Client: What surface does the binder cover? The target is a SnoaL-like domain-containing protein from Burkholderiaceae, possibly just one domain of it.

Target sequence: MKNMLGETQTIDVRTRLACEHTVVSFMAHFDQREFDAMEAYLDPDGTWLRADGAVDGIAGLRELAKAMPADIRVRHVLSNFRMTRRDASHVTVRSYVTVYREQSNCDTSPACFSAPHLVGRYTDELVLTDGAWRITHKSVIRDFVRD

Starting binder: GEEEELSEEEREEIAEKMLEALKSGEQPKFNFAEALEKLLELPKETPIKLLALLAKMKKDGEEMTAFRRVQYKYLARIAKEYGFKVENGEVVKQ

Co-folded model of the target and the binder:
Amino acid sequence: MKNMLGETQTIDVRTRLACEHTVVSFMAHFDQREFDAMEAYLDPDGTWLRADGAVDGIAGLRELAKAMPADIRVRHVLSNFRMTRRDASHVTVRSYVTVYREQSNCDTSPACFSAPHLVGRYTDELVLTDGAWRITHKSVIRDFVRD
Amino acid sequence: GEEEELSEEEREEIAEKMLEALKSGEQPKFNFAEALEKLLELPKETPIKLLALLAKMKKDGEEMTAFRRVQYKYLARIAKEYGFKVENGEVVKQ
Repeated sequence: MKNMLGETQTIDVRTRLACEHTVVSFMAHFDQREFDAMEAYLDPDGTWLRADGAVDGIAGLRELAKAMPADIRVRHVLSNFRMTRRDASHVTVRSYVTVYREQSNCDTSPACFSAPHLVGRYTDELVLTDGAWRITHKSVIRDFVRD
Repeated sequence: GEEEELSEEEREEIAEKMLEALKSGEQPKFNFAEALEKLLELPKETPIKLLALLAKMKKDGEEMTAFRRVQYKYLARIAKEYGFKVENGEVVKQ
């Protein structure tokens, strides 16, 4: 049951920071190809509806990791966090995501780009398990896509 | 931009698009997550109907693609909150 006065405004600072840490760290690890480290932020049966595919649990995450092209550089820039606490152990995190994705075969750093690959909205459902916030469901709504 | 309640026709159209996507087994080009959010904000036969389709497809031996499995797990969690569960390929009240 949601509180009319602001689910995000009444969440204590420690919970807000911990939930933000989970969603940010999950994407930062993905972007840095630290796929094993991502597992700490996903519930073992957690699900991720990506713009380009669906990930079913830790097994699905490992399949995604094996399939990631070696010549792709990707960055998920998260912003505009808004949070709703559903109860003591469940938080919904909503954010904007700006995705940069480019082929990066050249040795030069940085990669060239002209526009974001995707701009959209994430919804992350989190559960508190054994003192850690983990993603149970992550989904994206695509608002802008590059041709 | 105001809080517009979806008409019955609009709800049915959204639900049919989602059913077609699940029947295809492939992630659609439209925002499936947004469509689902719109339907979850209303009194709710549609999430149960979507779960029932997936449960029957699974029981009938249809391929559970990653898209179908992700939606199954998410919809099953939603259904549990409404007091429903899947048994023998059917959605039943607990």

Consultant: It covers a patch of strands and adjoining loops. The binder's fourth helix lies over the target's Thr47, Leu49, Ala54, Asp56 and His137, while a loop and the second helix reach Ile141 and Arg142. Structures and binding effects alike are predictions, however plausible, and none is measured.

Client: The first round is K29R/E37L/K73D. The binder's Lys29 makes a backbone hydrogen bond to target Arg142, Glu37 pairs with Arg94 and bonds to Thr123, and Lys73 pairs with Asp45 and Asp56.

Consultant: A large predicted loss, with no reliable pose, so the start remains the incumbent, our best so far. Leucine cannot form a salt bridge, and Asp73 would probably repel the target's two aspartates.

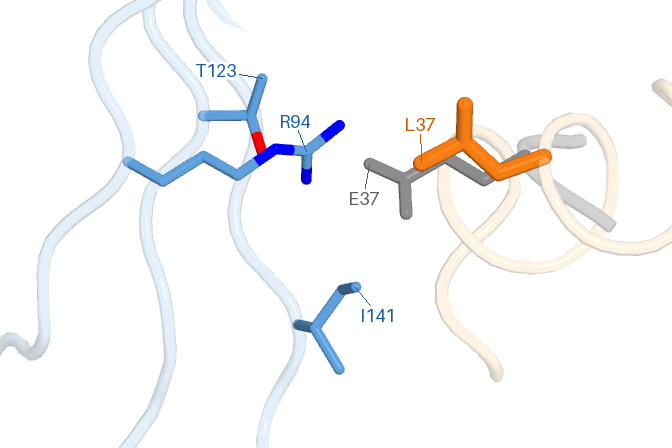
E37L overlaid on the earlier pose near target Arg94, Thr123 and Ile141, with the old side chain gray, the new orange and target residues blue. Here and below, any dashes link polar atoms that lie close in one sampled model; the description keeps to bonds found in a majority of the models.

Client: And Q27L/E63K? The binder's loop residue Gln27 touches target Leu49 and Gly53 and bonds to the Arg50 backbone. Glu63 has no steady contact.

Consultant: This is predicted to bind better and becomes the incumbent. Leu27 gives up the hydrogen bond and packs against Leu49, Asp52 and Gly53, while Lys63 stays clear. Nonpolar packing may suit this spot, though neither swap is isolated.

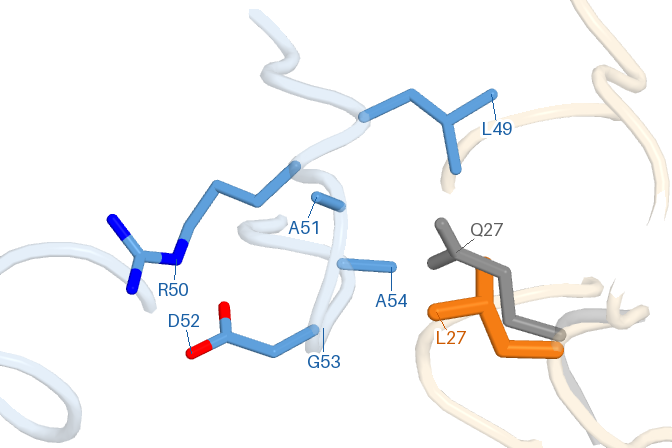
Q27L beside target Leu49, Arg50, Asp52 and Gly53.

Client: L27R/L42F changes that same leucine, plus the binder's Leu42, which has no lasting target contact.

Consultant: It is predicted to be very damaging, and the binder has no clear placement. Arginine may sit poorly against target Leu49, or phenylalanine may disturb the binder's second helix.

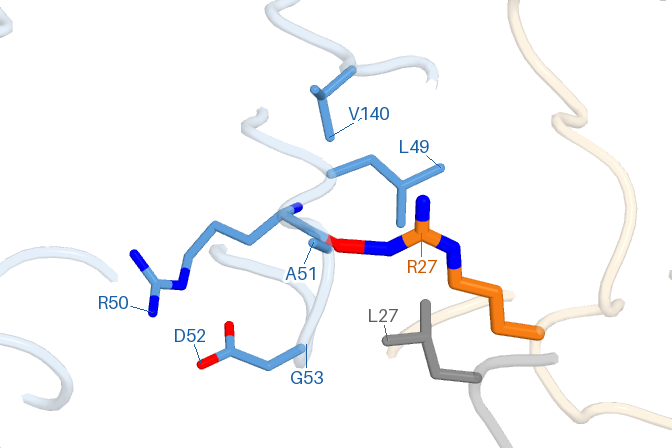
L27R near target Leu49, Asp52 and Gly53.

Client: What about K29Q/Y74Q? The binder's Lys29 has its backbone bond to target Arg142, and Tyr74 rests on His137.

Consultant: The pair is predicted to destabilize the complex greatly. Gln74 still meets His137, but Gln29 only grazes Arg142. The binder's Phe30 and Asn31 lose their backbone bonds to Arg142, and Leu27 leaves Leu49, suggesting the loop slips.

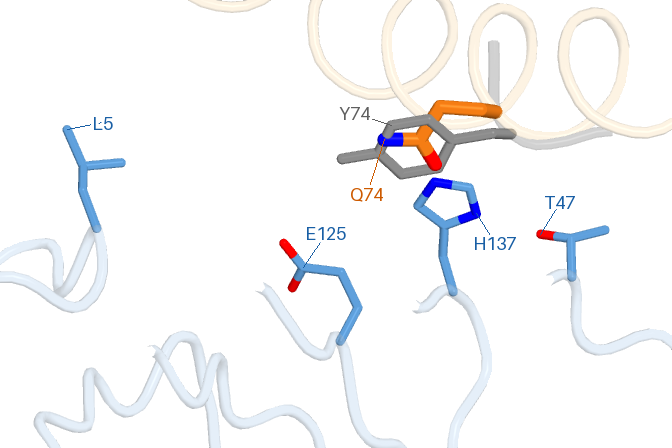
Y74Q with target Thr47, Glu125 and His137.

Client: Take R69K/Y74F, both in the fourth helix. The binder's Arg69 forms a salt bridge with target Asp56, and Tyr74 lies against His137.

Consultant: That is predicted to bind worse. Both replacements still touch their partners, but the salt bridge is gone. Arginine's broad charged tip may reach Asp56 more readily, though the missing tyrosine hydroxyl could also matter.

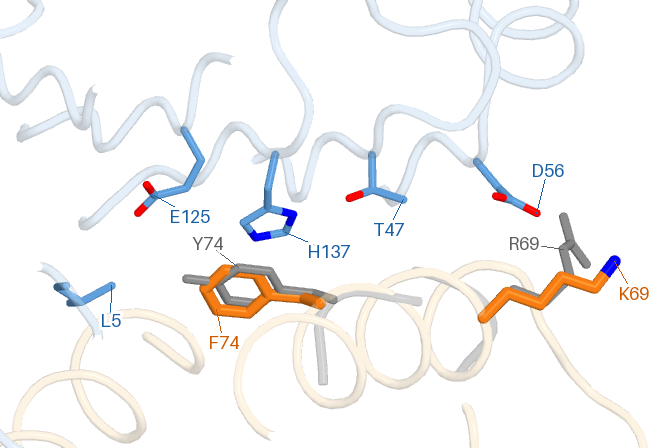
R69K/Y74F near target Thr47, Asp56 and His137.

Client: In A33M/V70E, the binder's Ala33 only brushes target Leu49 and Ser139 through Ile141, while Val70 nestles against Thr47, Ala54, Val55 and Asp56.

Consultant: The predicted loss is large, and the pose is uncertain. Glutamate would likely bury a charge beside acidic Asp56, and methionine may lack room.

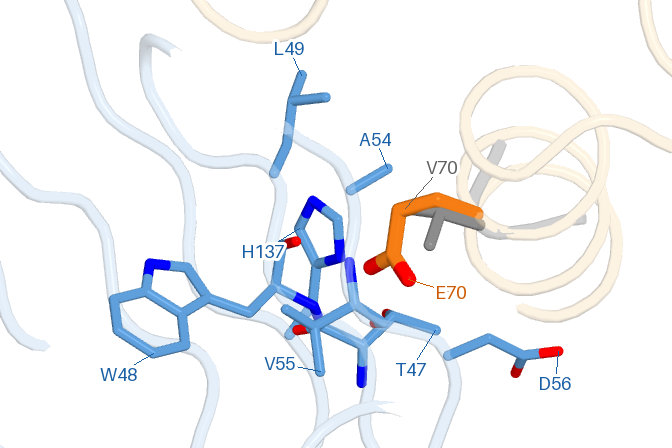
V70E overlaid on the earlier pose, by target Thr47, Ala54, Val55 and Asp56.

Client: How does F67V/E81F fare? The binder's Phe67 leans on target Leu49, and Glu81 pairs with Arg86.

Consultant: It is predicted to be very harmful, leaving no dependable pose. Valine may be too short to cover Leu49, and phenylalanine cannot keep the salt bridge.

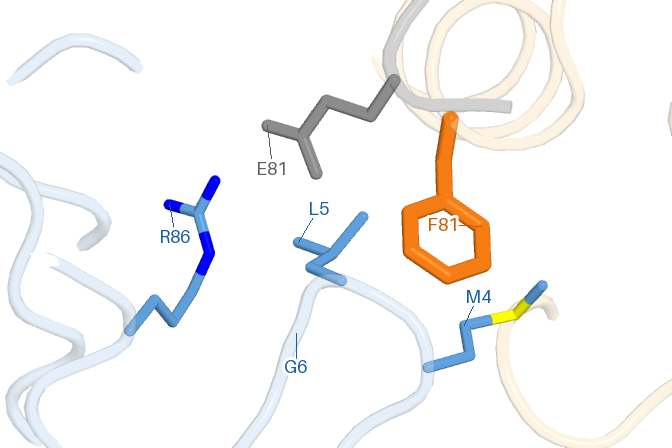
E81F overlaid on the earlier pose, near target Leu5 and Arg86.

Client: F67N/Y74L replaces the binder's rings on target Leu49 and His137, respectively.

Consultant: It is predicted to bind far worse, with no settled arrangement. Polar asparagine is probably a poor neighbor for Leu49, and leucine offers His137 no flat face.

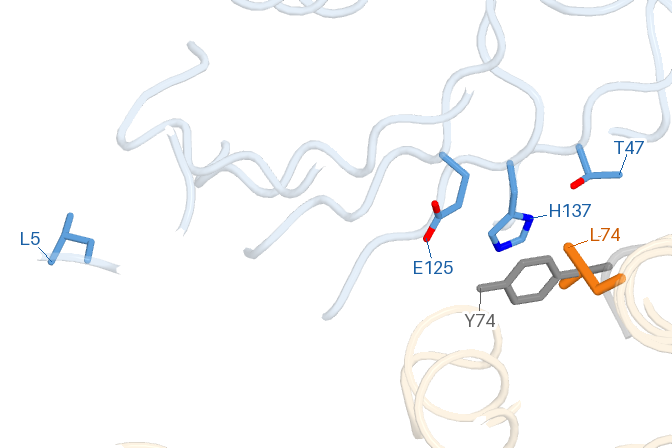
Y74L with target Leu5, Thr47 and His137.

Client: What of L27V/F67Y? The binder's Leu27 and Phe67 both touch target Leu49, and Leu27 also meets Asp52 and Gly53.

Consultant: A large predicted loss. Tyr67 keeps Leu49, but Val27 reaches only Gly53. The binder's Lys73 gains a bond to the Asp45 backbone, yet Phe30 and Asn31 lose contacts with Arg142, and Glu34 loses its salt bridge to Arg121. The added hydroxyl may shift the binder, though valine could contribute.

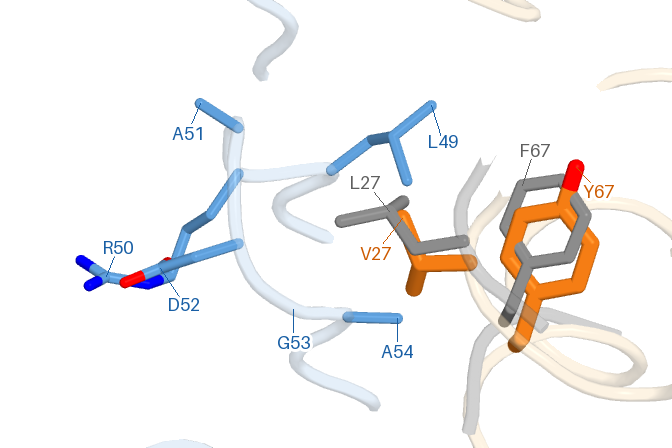
L27V/F67Y around target Leu49, Asp52 and Gly53.

Client: L27K/F30D changes that leucine along with the binder's Phe30, whose backbone bonds to target Arg142.

Consultant: These swaps are predicted to be harmful. Lys27 touches only Leu49, and Asp30 holds no steady contact. The binder's Asn31 also stops packing on Arg142, and Val70 on Val55. Perhaps the phenyl ring helps shape the loop.

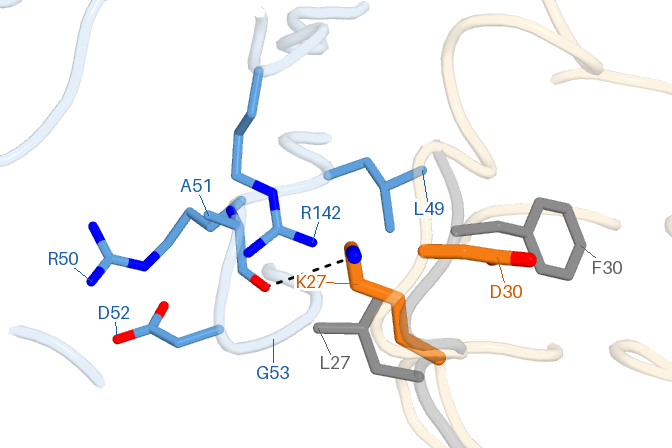
L27K/F30D near target Leu49, Gly53 and Arg142.

Client: And R69Y/V70R? The binder's Arg69 pairs with target Asp56, and Val70 sits against Thr47 and Ala54 through Asp56.

Consultant: They are predicted to destabilize the complex severely, and no convincing pose emerges. Tyrosine drops the charge facing Asp56, and arginine is probably too long for valine's place.

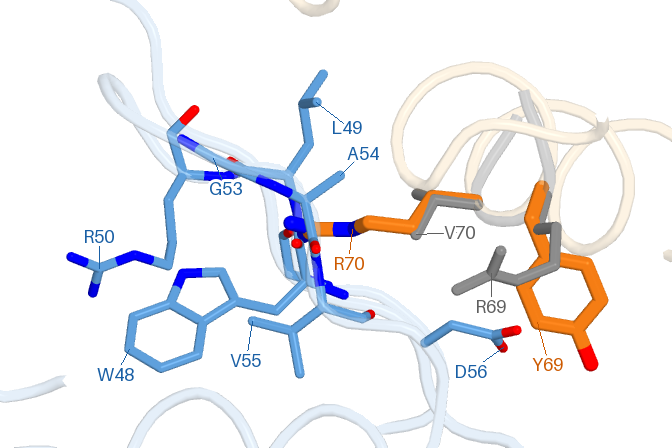
R69Y/V70R overlaid on the earlier pose, by target Ala54, Val55 and Asp56.

Client: In E26N/L27A/V91P, only the binder's Leu27 has steady contacts, with target Leu49, Asp52 and Gly53.

Consultant: The trio is predicted to be highly damaging, with the binder's position unresolved. Alanine offers little to pack with, and proline could disrupt the binder strand holding position 91.

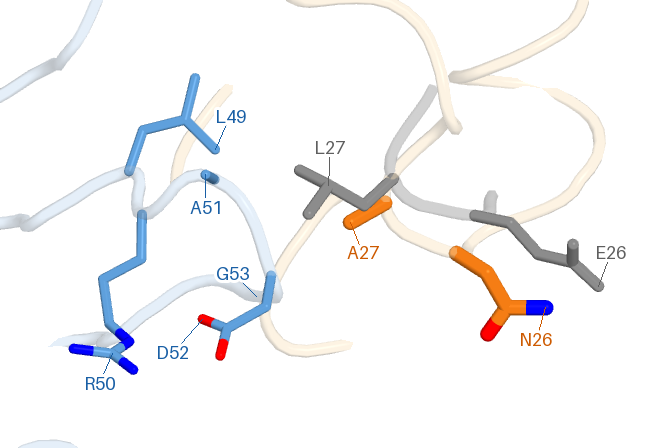
E26N/L27A near target Leu49, Asp52 and Gly53.

Client: Consider F30E/A66F. The binder's Phe30 has its backbone bond to target Arg142, and Ala66 touches Ala54.

Consultant: The predicted loss is heavy, and there is no trustworthy pose. A ring may not fit where two alanines meet, and an acid at 30 may again unsettle the loop.

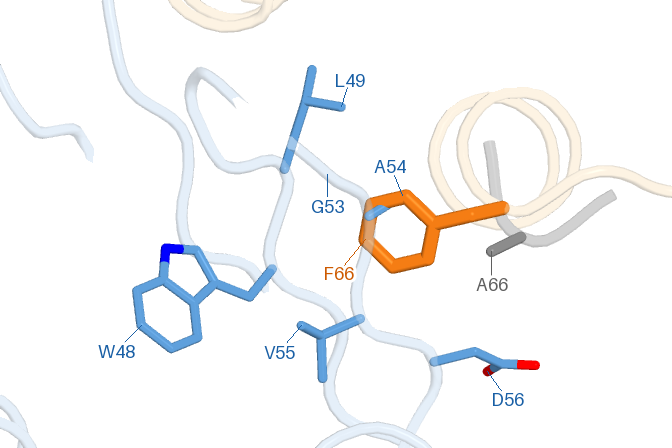
A66F overlaid on the earlier pose, near target Gly53, Ala54 and Val55.

Client: What happens with R68Q/Y74H? The binder's Arg68 makes no steady contact, and Tyr74 rests on target His137.

Consultant: A predicted gain, and the new incumbent. His74 keeps His137 and Gln68 stays away from the target, while the binder's Leu27 loses Leu49. A compact polar ring may suit His137, but the contacts don't explain the gain.

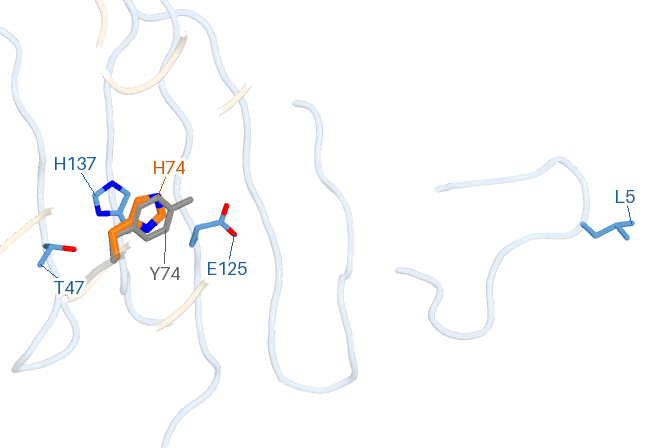
Y74H beside target Thr47, Glu125 and His137.

Client: Then L27V/N31D/P43N. The binder's Leu27 now touches target Asp52 and Gly53. Asn31 packs on Ile141 and Arg142, bonding to the arginine and its backbone. Pro43 has no steady contact.

Consultant: The set is predicted to be advantageous and is carried forward. Asp31 keeps the packing and backbone bond and forms a salt bridge with Arg142. Val27 meets Leu49 and Gly53, and Asn43 stays clear. The binder's His74 gains a hydrogen bond to His137, and Arg77 one to the Asp45 backbone. The charge pair is a plausible cause, though not isolated. Evidently valine at 27 can work in this setting.

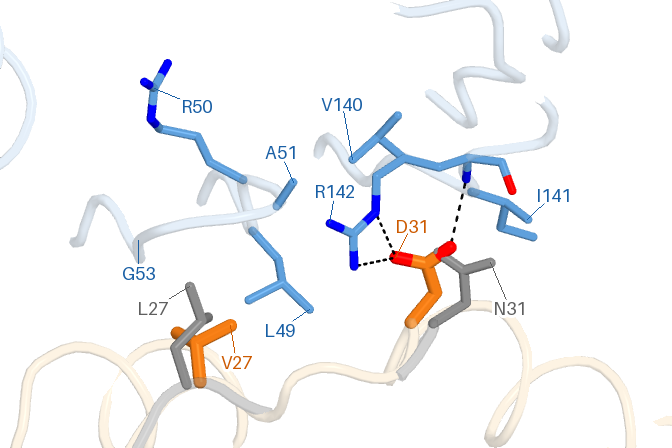
L27V/N31D with target Leu49, Gly53, Ile141 and Arg142.

Client: And V27L/E81M? The binder's Val27 touches target Leu49 and Gly53, and Glu81 pairs with Arg86.

Consultant: It is predicted to be tolerated, with little change, so the incumbent stays. Leu27 meets Asp52 and Gly53, and Met81 packs on Arg86. The binder's Phe32 loses Leu49, and His74 its hydrogen bond. The salt bridge at 81 seems dispensable, which casts more suspicion on F67V in the earlier F67V/E81F.

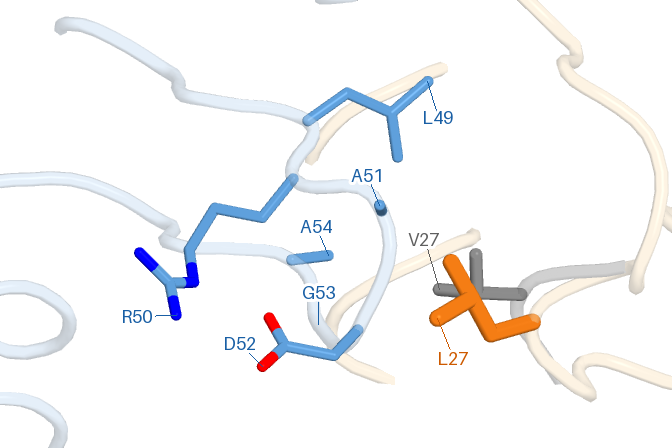
V27L near target Leu49, Asp52 and Gly53.

Client: What about A33E/A66L? The binder's Ala33 skims target Leu49 and Ser139 through Ile141, and Ala66 touches Ala54.

Consultant: It is predicted to bind much worse. Glu33 bonds to His137 and packs on it and Ser139, Leu66 keeps Ala54, and the binder's Glu41 gains a salt bridge to target Lys2. However, Val27 loses Leu49 and Gly53, and Lys29 loses Arg142. The larger side chains may pry the loop away.

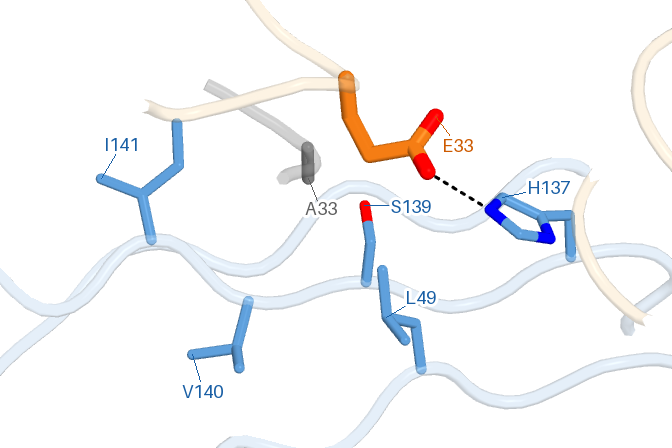
A33E among target Leu49, His137, Ser139 and Ile141.

Client: Which design is best overall?

Consultant: The incumbent, carrying Q27V/N31D/P43N/E63K/R68Q/Y74H. It is predicted to bind far better than the start, with a confidently modelled interface.

Final binder: GEEEELSEEEREEIAEKMLEALKSGEVPKFDFAEALEKLLELNKETPIKLLALLAKMKKDGEKMTAFQRVQYKHLARIAKEYGFKVENGEVVKQ

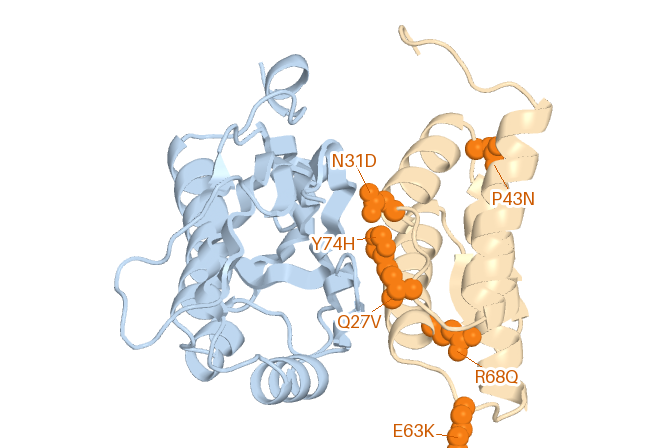
The whole final complex, with the target pale blue, the binder pale orange and side chains changed from the start as orange spheres.

Client: So what does this target want from a binder?

Consultant: The predictions favor a snug nonpolar center: binder Phe67 and Phe32 on target Leu49, valine or leucine at 27 by Gly53, Val70 against Thr47 and Ala54 through Asp56, and small alanines at 33 and 66.

Around it, they favor matched charges: binder Arg69 and Lys73 at target Asp56 and Asp45, Glu37 at Arg94, and Asp31 at Arg142, whose hold on the loop backbone is worth preserving. Binder His74 suits target His137, Arg77 bonds to Asp45, Thr47 and Thr136, and position 81 appears to accept glutamate or methionine.

They disfavor charge at binder positions 27 and 70, acids at 30 and 73, bulk at 33 and 66, and replacing Phe67. Because the swaps come in groups, each single-position preference remains an inference.